Designing a minibinder against RpfC

Our target is the sensory/regulatory protein RpfC from Opitutae, possibly just one domain of it. The site is a patch where helices and loops meet, with leucines, valines and prolines bordered by charged side chains.

The target sequence: MTPSVSTPLPAVAPSPTARRGLQVLYAEDLPELRQLMRLVLTPEGHDLEAVADGSLALARLQEPSARFDLLITDHHMPVMNGLDLVRAVRRLPFAGRIIVFSSELDPQVYDAYVDLRVDQVLAKPVRPAALRRLIADLFPAPAPA

Our starting point, a helical minibinder of 88 residues: DSELERIARQVDRAFETGSRDTAALNDLARRLMPFLPPKARRQMEAFWADHGGTVDDADALTDAALWMVERIAAARGLTADDLYRPPQ

Co-folded model of the target and the binder:
């Protein structure tokens, strides 16, 4: 079953417990971009773990204790690129959402991400408010019972 | 007319045009620093210190400038769009 925000969370109210932070894994080879993503997401209450390439992200997702709600990956990375990462992740029981960032993609690569059911492919750079809005849309609060 | 609003519009234009001019982007980020609220300013000072003040990636500089405009606007009860397109 693919978990969604409609999966049984308690009735949503405007309270601190209803706005739970997401566990986010971010694969990005540039350290300055990893730091900037931290600045964008941690004020929203999200916990961000950032890694330098796809092989490190895959290793983290394979750990039995891993509990990530969202994988964000760049497409172009050394060692293991975003497409190879997502292919490997789809062989795991990973139930989270996937966002891919790239400044340019061949149509064949874009179609491969669609076939792998990536939730969104975004062009960089992206406005902080737009990224936050996309994440909020992927993880809406459950409707009251 | 305000210097902040002029800088913000230049950031917005750089994003919209996909600017690769890292010198101009660095200048915009540097000029935004005095407008940041204290916590955000310390975060950006730490960012520049960690990267040697030599960030030479247009995507990173654009992301930083966009974040800074957002933080400046929020401190004033505004959105970034209010700074990009101020009312007449």
């Amino acid at each position: 079953m693919t978990p969604s925000v409609s999966t049984p969370l308690p009735a949503v109210a405007p309270s601190p417990t209803a706005r739970r932070g997401l566990q986010v894994l971010y694969a990005e080879d540039l350290p300055e971009l990893r730091q900037l993503m931290r600045l964008v997401l941690t004020p929203e209450g999200h916990d961000l773990e950032a890694v330098a390439d796809g092989s490190l992200a895959l290793a983290r997702l394979q750990e039995p204790s891993a509990r990530f709600d969202l994988l964000i990956t760049d497409h172009h990375m050394p060692v293991m690129n975003g497409l190879d990462l997502v292919r490997a992740v789809r062989r795991l029981p990973f139930a989270g959402r996937i966002i891919v960032f790239s400044s340019e993609l061949d149509p064949q690569v874009y179609d491969a991400y669609v076939d792998l059911r990536v939730d969104q492919v975004l062009a960089k750079p992206v406005r902080p408010a737009a990224l936050r809005r996309l994440i909020a849309d992927l993880f809406p609060a459950p409707a009251p019972a | 007319d305000s210097e902040l609003e002029r800088i913000a519009r230049q950031v917005d234009r750089a994003f919209e045009t996909g600017s690769r001019d890292t010198a101009a982007l660095n200048d915009l980020a540097r000029r935004l620093m005095p407008f940041l609220p204290p916590k955000a300013r310390r975060q950006m000072e730490a960012f520049w210190a960690d990267h040697g003040g030599t960030v030479d990636d247009a995507d990173a500089l654009t992301d930083a400038a966009l974040w800074m405009v957002e933080r400046i606007a929020a401190a004033r009860g505004l959105t970034a769009d209010d700074l990009y397109r101020p009312p007449q």

On the target's helical side we find Pro31, Glu32, Leu33, Gln35, Leu36, Leu39 and Val40. Nearby, a loop carrying Pro125, Val126 and Arg127 leads into a helix with Pro128, Ala129 and Arg132. However plausible they look, all the structures and binding effects here are computed, and none has been measured.

Each variant is made from, and compared with, the best design so far, which we call the template. Mutations are always in the binder, and the residues they contact belong to the target.

1. We begin with Phe15Leu/Trp67Arg. Phe15, in the binder's first helix, rests on Pro125, Val126 and Arg127, while Trp67, in its fourth, lies against Leu39. Predicted affinity decreases sharply, and the variant has no reliable placement on the target. Two aromatic rings have left largely nonpolar contacts at once, so we cannot divide the blame. We keep the starting template.

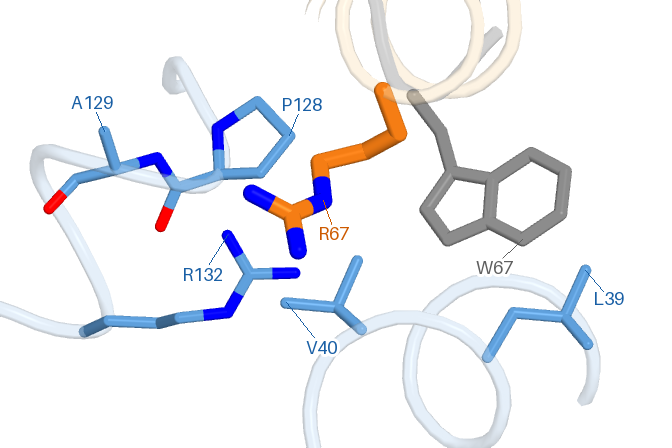
Trp67Arg near the target's Leu39, Val40, Pro128 and Arg132, with the old side chain in gray, the new one in orange and target residues in blue. Dashes in these pictures mark polar contacts in a single prediction; a bond that most other predictions lack is treated as absent in the text.

2. Trp67Lys changes only the tryptophan that touches Leu39. This is predicted to impair binding severely, again leaving no trustworthy complex. Lysine, like arginine, replaces a broad ring with a flexible, positively charged chain. It probably covers the leucine poorly, and the target's nearby Arg132 may repel it.

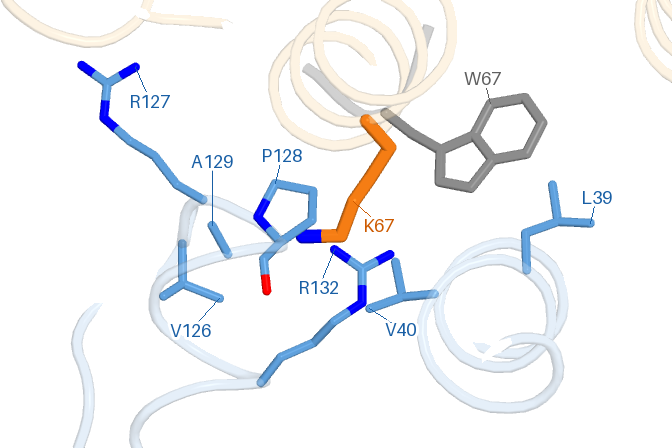
Trp67Lys with the target's Leu39, Val40, Pro128 and Arg132.

3. Phe15Arg replaces the ring that sits on the Pro125 to Arg127 loop. The result is a large predicted loss, with no convincing binding arrangement. A likely explanation is that we have removed a good partner for proline and valine while putting a positive charge beside Arg127.

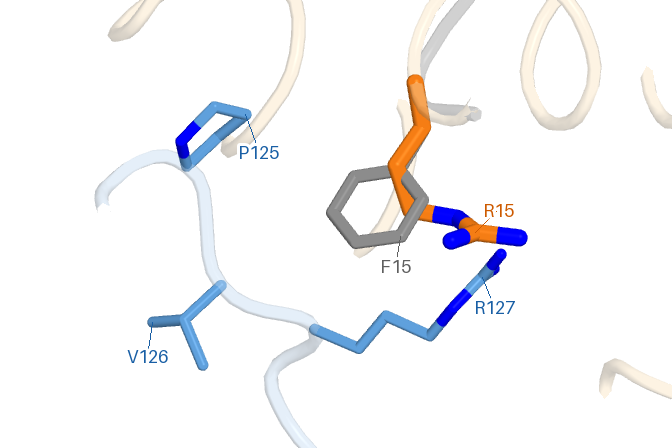
Phe15Arg beside the target's Pro125, Val126 and Arg127.

4. With Tyr84Gln we move to the fifth helix, where the tyrosine only grazes Arg127. The predicted effect is negative. Glutamine grazes the same arginine, but the binder shifts. Its Ala40 now meets Leu39 and its Met44 meets Gln35; its Gln43 trades Leu39 for a hydrogen bond to Gln35; and its Phe47 loses Glu32 and Leu36. The lost packing may explain the cost, though the local contacts do not tell us why the binder moves.

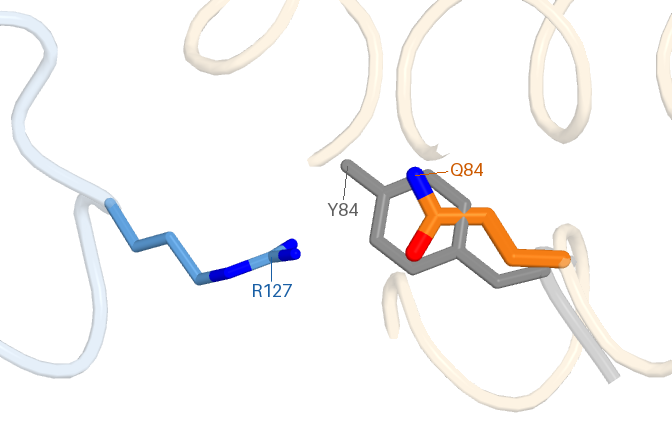
Tyr84Gln and the target's Arg127.

5. Glu16Gln removes the charge from a first-helix residue that forms a salt bridge with Arg127. Predicted affinity is essentially unchanged, and the template stays. The glutamine barely reaches the arginine, so this salt bridge seems dispensable, perhaps because the binder's Asp12 offers Arg127 another one.

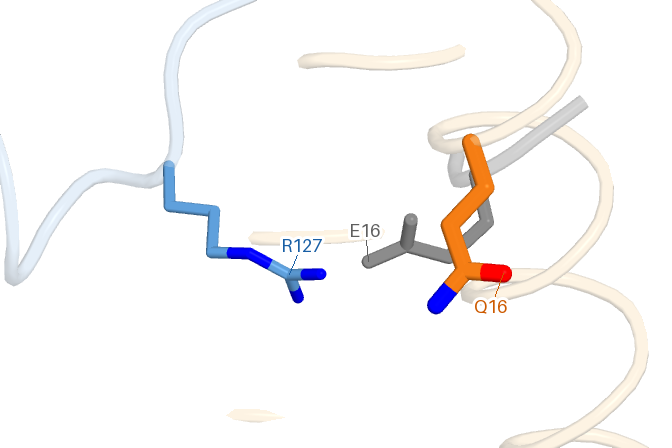
Glu16Gln next to the target's Arg127.

6. His51Tyr enlarges a third-helix ring that lies against Pro31 and Glu32. Here the predicted effect is neutral, so we do not adopt it. Tyrosine keeps both contacts and adds a hydrogen bond to the backbone of Pro31. Such a bond may simply replace one that water would otherwise make.

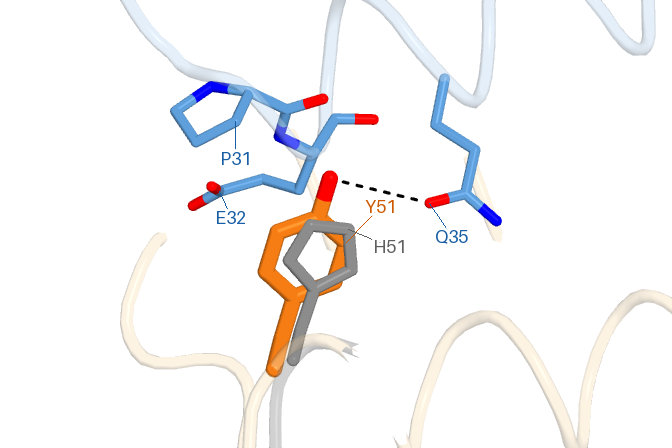
His51Tyr with the target's Pro31, Glu32 and Gln35.

7. Phe15His puts a smaller, polar ring where phenylalanine covers Pro125, Val126 and Arg127. It is predicted to destabilize the complex. Histidine still touches Pro125 and Arg127, and even hydrogen-bonds to the proline's backbone and to the arginine, but it loses Val126. Taken with the arginine variant, this suggests that nonpolar surface is worth more here than polar bonds.

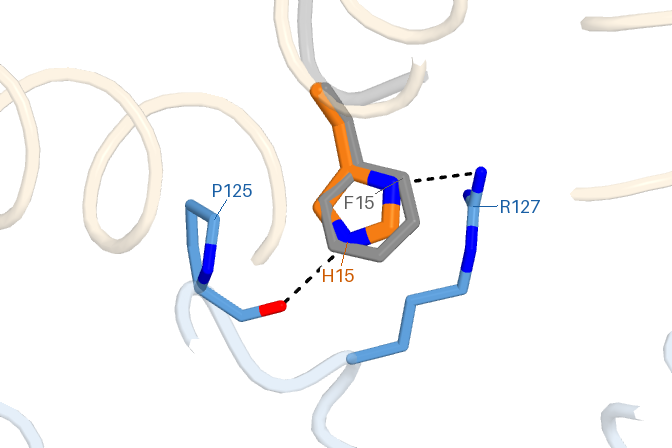
Phe15His against the target's Pro125 and Arg127.

8. Next is Gln43Leu, at a third-helix position in contact with Leu39. We get a predicted loss. One might expect two leucines to pair well, but the new side chain leaves Leu39 and only brushes Gln35. Its branched shape may suit this spot less well than the slimmer glutamine does.

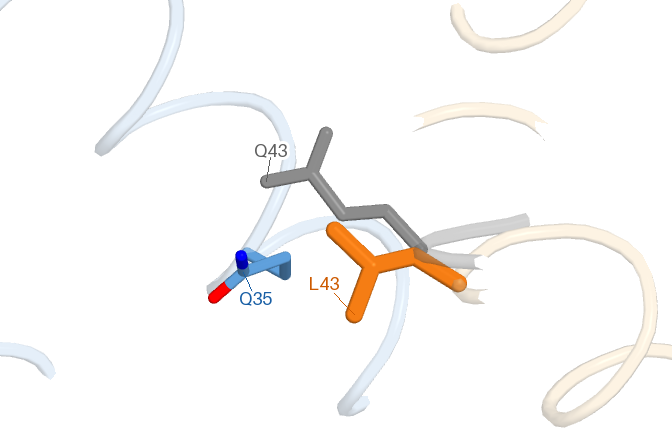
Gln43Leu near the target's Gln35.

9. Leu66His/Tyr84Phe combines two mutations. Leu66, in the fourth helix, nestles against Arg127 and Pro128, and Tyr84 lightly touches Arg127. The pair is predicted to impair binding greatly, and no dependable pose emerges. A polar ring may fit badly in the leucine's place, but the missing tyrosine hydroxyl could also matter.

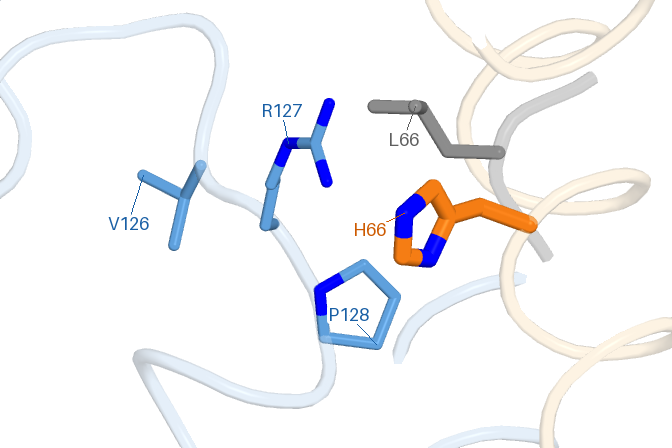
Leu66His with the target's Val126, Arg127 and Pro128.

10. Glu16Lys/Leu66Ile reverses the charge of one salt-bridge partner of Arg127 and reshapes the leucine touching Arg127 and Pro128. Predicted affinity falls steeply, with the binder's position left uncertain. Neutralizing Glu16 was tolerated, but lysine could actively repel the arginine. Isoleucine, which branches closer to the backbone, might also pack differently. We cannot separate these effects.

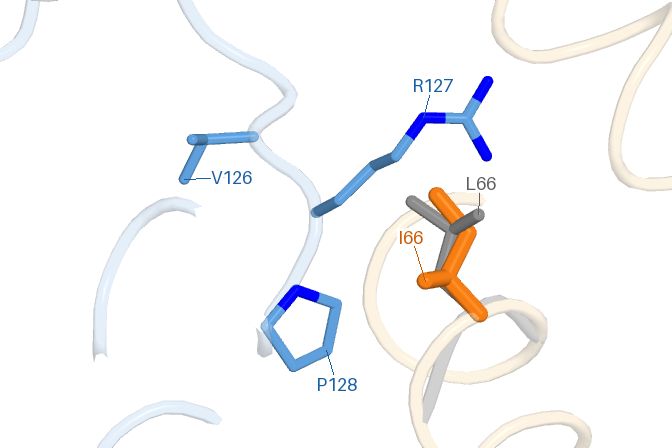
Leu66Ile beside the target's Val126, Arg127 and Pro128.

11. In Phe47Ile/Leu66Trp, one side chain shrinks and another grows. Phe47, in the third helix, spans Glu32, Gln35 and Leu36, while Leu66 meets Arg127 and Pro128. The predicted effect is strongly negative. Isoleucine keeps Gln35 and Leu36 but loses Glu32, and tryptophan retains both of the leucine's partners. Elsewhere, the binder's Met44 gains Leu36 and its Asp50 hydrogen-bonds to Gln35. Reduced coverage at 47 or crowding at 66 is conceivable, but these modest contact changes do not explain so large an effect.

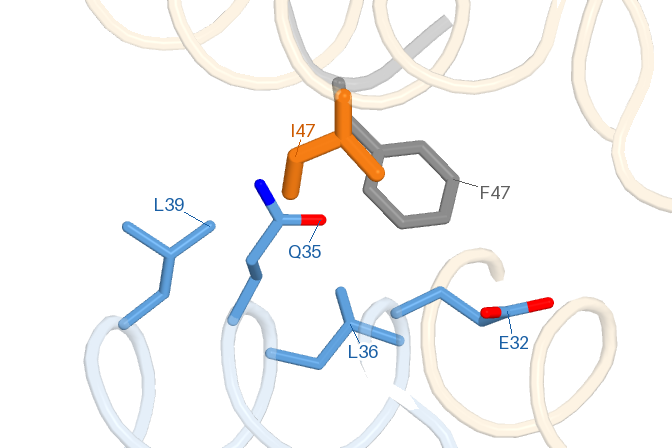
Phe47Ile with the target's Glu32, Gln35, Leu36 and Leu39.

12. Asp12Val/Ala64Arg alters a first-helix aspartate paired with Arg127 and a fourth-helix alanine touching Leu36. Together they are predicted to destabilize the complex severely, and we have no credible pose to inspect. Valine cannot form the salt bridge, and arginine brings bulk and charge to a small nonpolar contact. Either could be responsible.

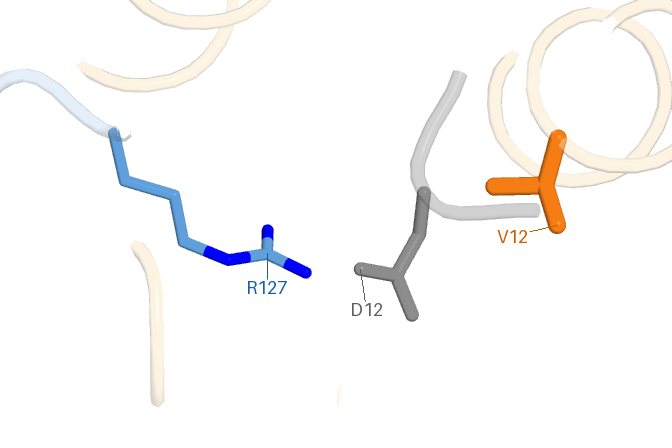
Asp12Val near the target's Arg127.

13. Now consider His51Phe/Arg71Glu. His51 lies on Pro31 and Glu32, and Arg71, in the fourth helix, sits close to the like-charged Arg132. Predicted affinity increases, and this variant becomes the template. Phenylalanine keeps the histidine's contacts and adds Gln35, while Glu71 only skims Arg132. The binder's Glu70 also gains contact with Ala129 and a hydrogen bond to its backbone. Relief of charge repulsion and broader ring packing are both reasonable explanations. The neutral result with tyrosine at 51 hints at the former, but neither mutation is tested alone.

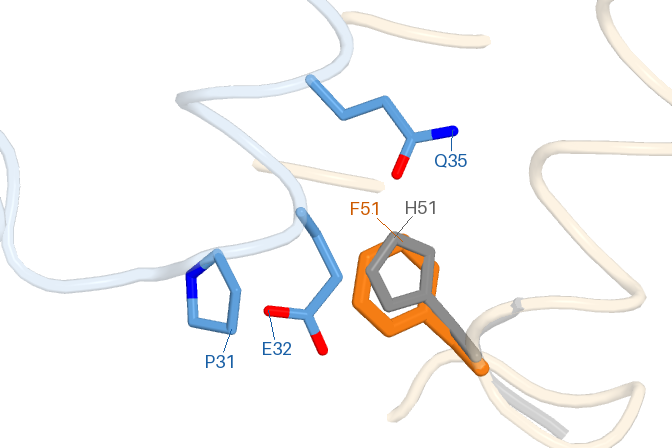
His51Phe against the target's Pro31, Glu32 and Gln35.

14. Glu70Leu replaces a fourth-helix glutamate that, in our new template, touches Pro128 and Ala129, hydrogen-bonds to the Ala129 backbone and forms a salt bridge with Arg132. We see a large predicted loss and no well-defined complex. Leucine can make neither polar interaction. An acidic group probably suits the start of this target helix, where backbone amides need hydrogen-bond acceptors.

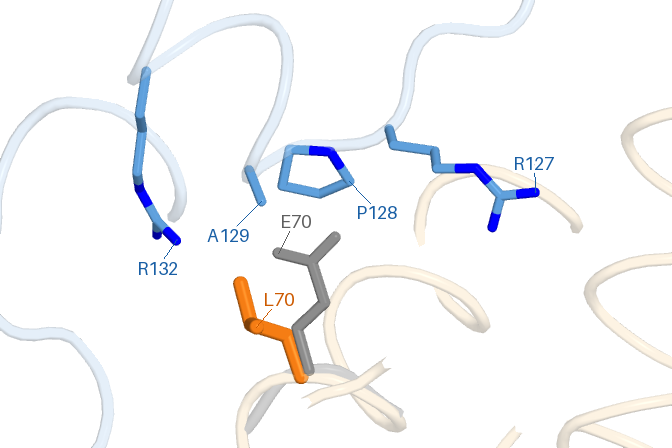
Glu70Leu with the target's Pro128, Ala129 and Arg132.

15. Asp50Phe changes a third-helix aspartate that hydrogen-bonds to Gln35 in the template. The mutation is predicted to impair binding heavily, and the binder finds no convincing seat. Either the hydrogen bond matters, or a bulky nonpolar ring is unwelcome at this position.

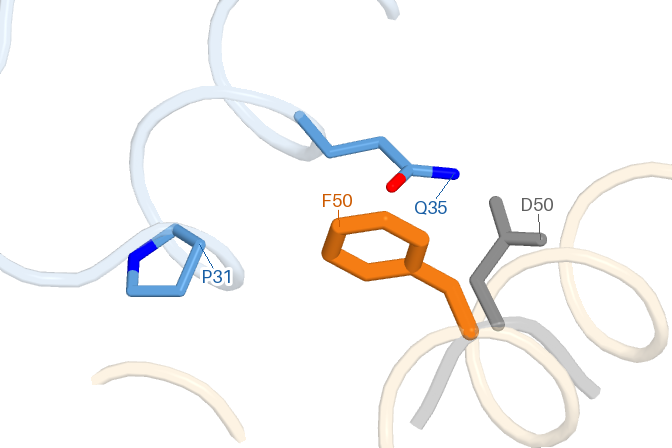
Asp50Phe near the target's Pro31 and Gln35.

16. Asp50Glu lengthens that same partner of Gln35 by one carbon and keeps its charge. Predicted affinity stays about level, and we retain the aspartate. Glutamate loses the hydrogen bond and hardly touches Gln35. So the trouble with phenylalanine more likely comes from its bulk or lack of charge than from the missing bond.

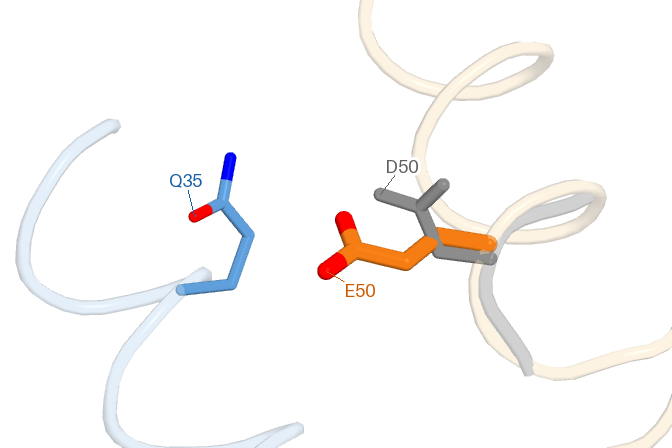
Asp50Glu beside the target's Gln35.

17. Asp63Leu swaps a fourth-helix aspartate lying against Leu33 for a nonpolar residue of similar size. This is predicted to improve binding, and we carry it into the template. Leucine contacts Leu36 and Pro128 instead, linking the two sides of the site. The binder's Trp67 also gains Val40, Pro128 and a hydrogen bond to the backbone of Leu39. The likely benefit is that a charge, costly to bury among leucines, gives way to continuous hydrophobic packing.

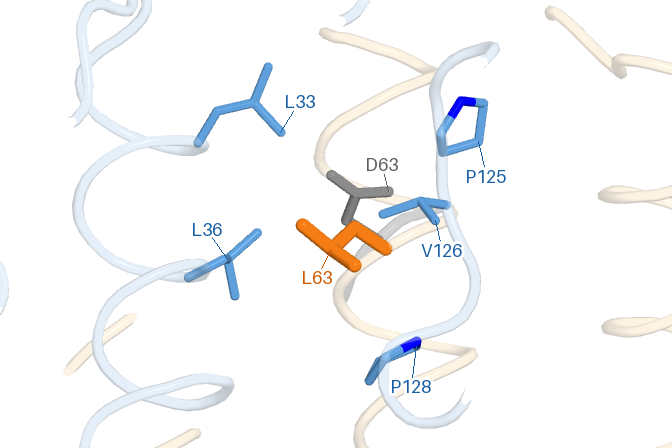
Asp63Leu among the target's Leu33, Leu36, Pro125, Val126 and Pro128.

18. Ala64Lys/Glu70Lys introduces two positive charges. Ala64 touches Leu36, while Glu70 contacts Pro128 and Ala129 and bonds to the latter's backbone, though it no longer pairs with Arg132 in this template. Predicted affinity decreases dramatically, no reliable complex remains, and the template is kept. Lysine at 70, like leucine, cannot accept the backbone hydrogen bond, and lysine at 64 may crowd Leu36. Their separate contributions are unknown.

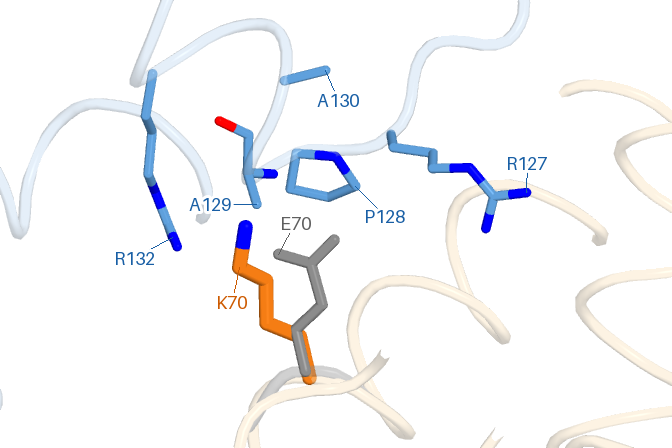
Glu70Lys with the target's Arg127, Pro128, Ala129 and Arg132.

The best design overall is variant 17, carrying His51Phe/Asp63Leu/Arg71Glu. Its modelled interface is confident, and its predicted binding is far better than that of the starting design.

The final sequence: DSELERIARQVDRAFETGSRDTAALNDLARRLMPFLPPKARRQMEAFWADFGGTVDDADALTLAALWMVEEIAAARGLTADDLYRPPQ

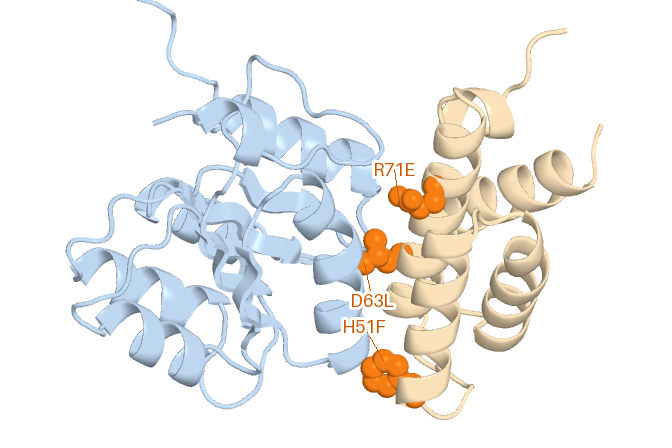
The final complex, with the target in pale blue, the binder in pale orange and the side chains that differ from the start as orange spheres.

So what does this target want? The predictions favor a nonpolar center, with the binder's Leu63 and Trp67 covering the target's Leu36, Leu39, Val40 and Pro128, and Phe15 resting on the Pro125 loop. They also support keeping Phe47 and Phe51 along the Pro31 to Leu36 stretch, a small Ala64, and Leu66 against Arg127, although that evidence comes mostly from paired mutations.

Around this center, the predictions favor acidic or polar side chains. Glu70 accepts a hydrogen bond from the target's Ala129 backbone, Asp12 and Glu16 face Arg127, and Glu71 replaces a positive charge near Arg132. Position 16 tolerates glutamine and position 50 takes either acid, while Gln43 and Tyr84 fare better than the single substitutes tried for them.

They argue against positive charges near the target's Arg127 and Arg132, charged or polar groups in the hydrophobic center, and nonpolar replacements like phenylalanine at 50 or leucine at 70. And an extra hydrogen bond, on its own, is no promise of a predicted gain.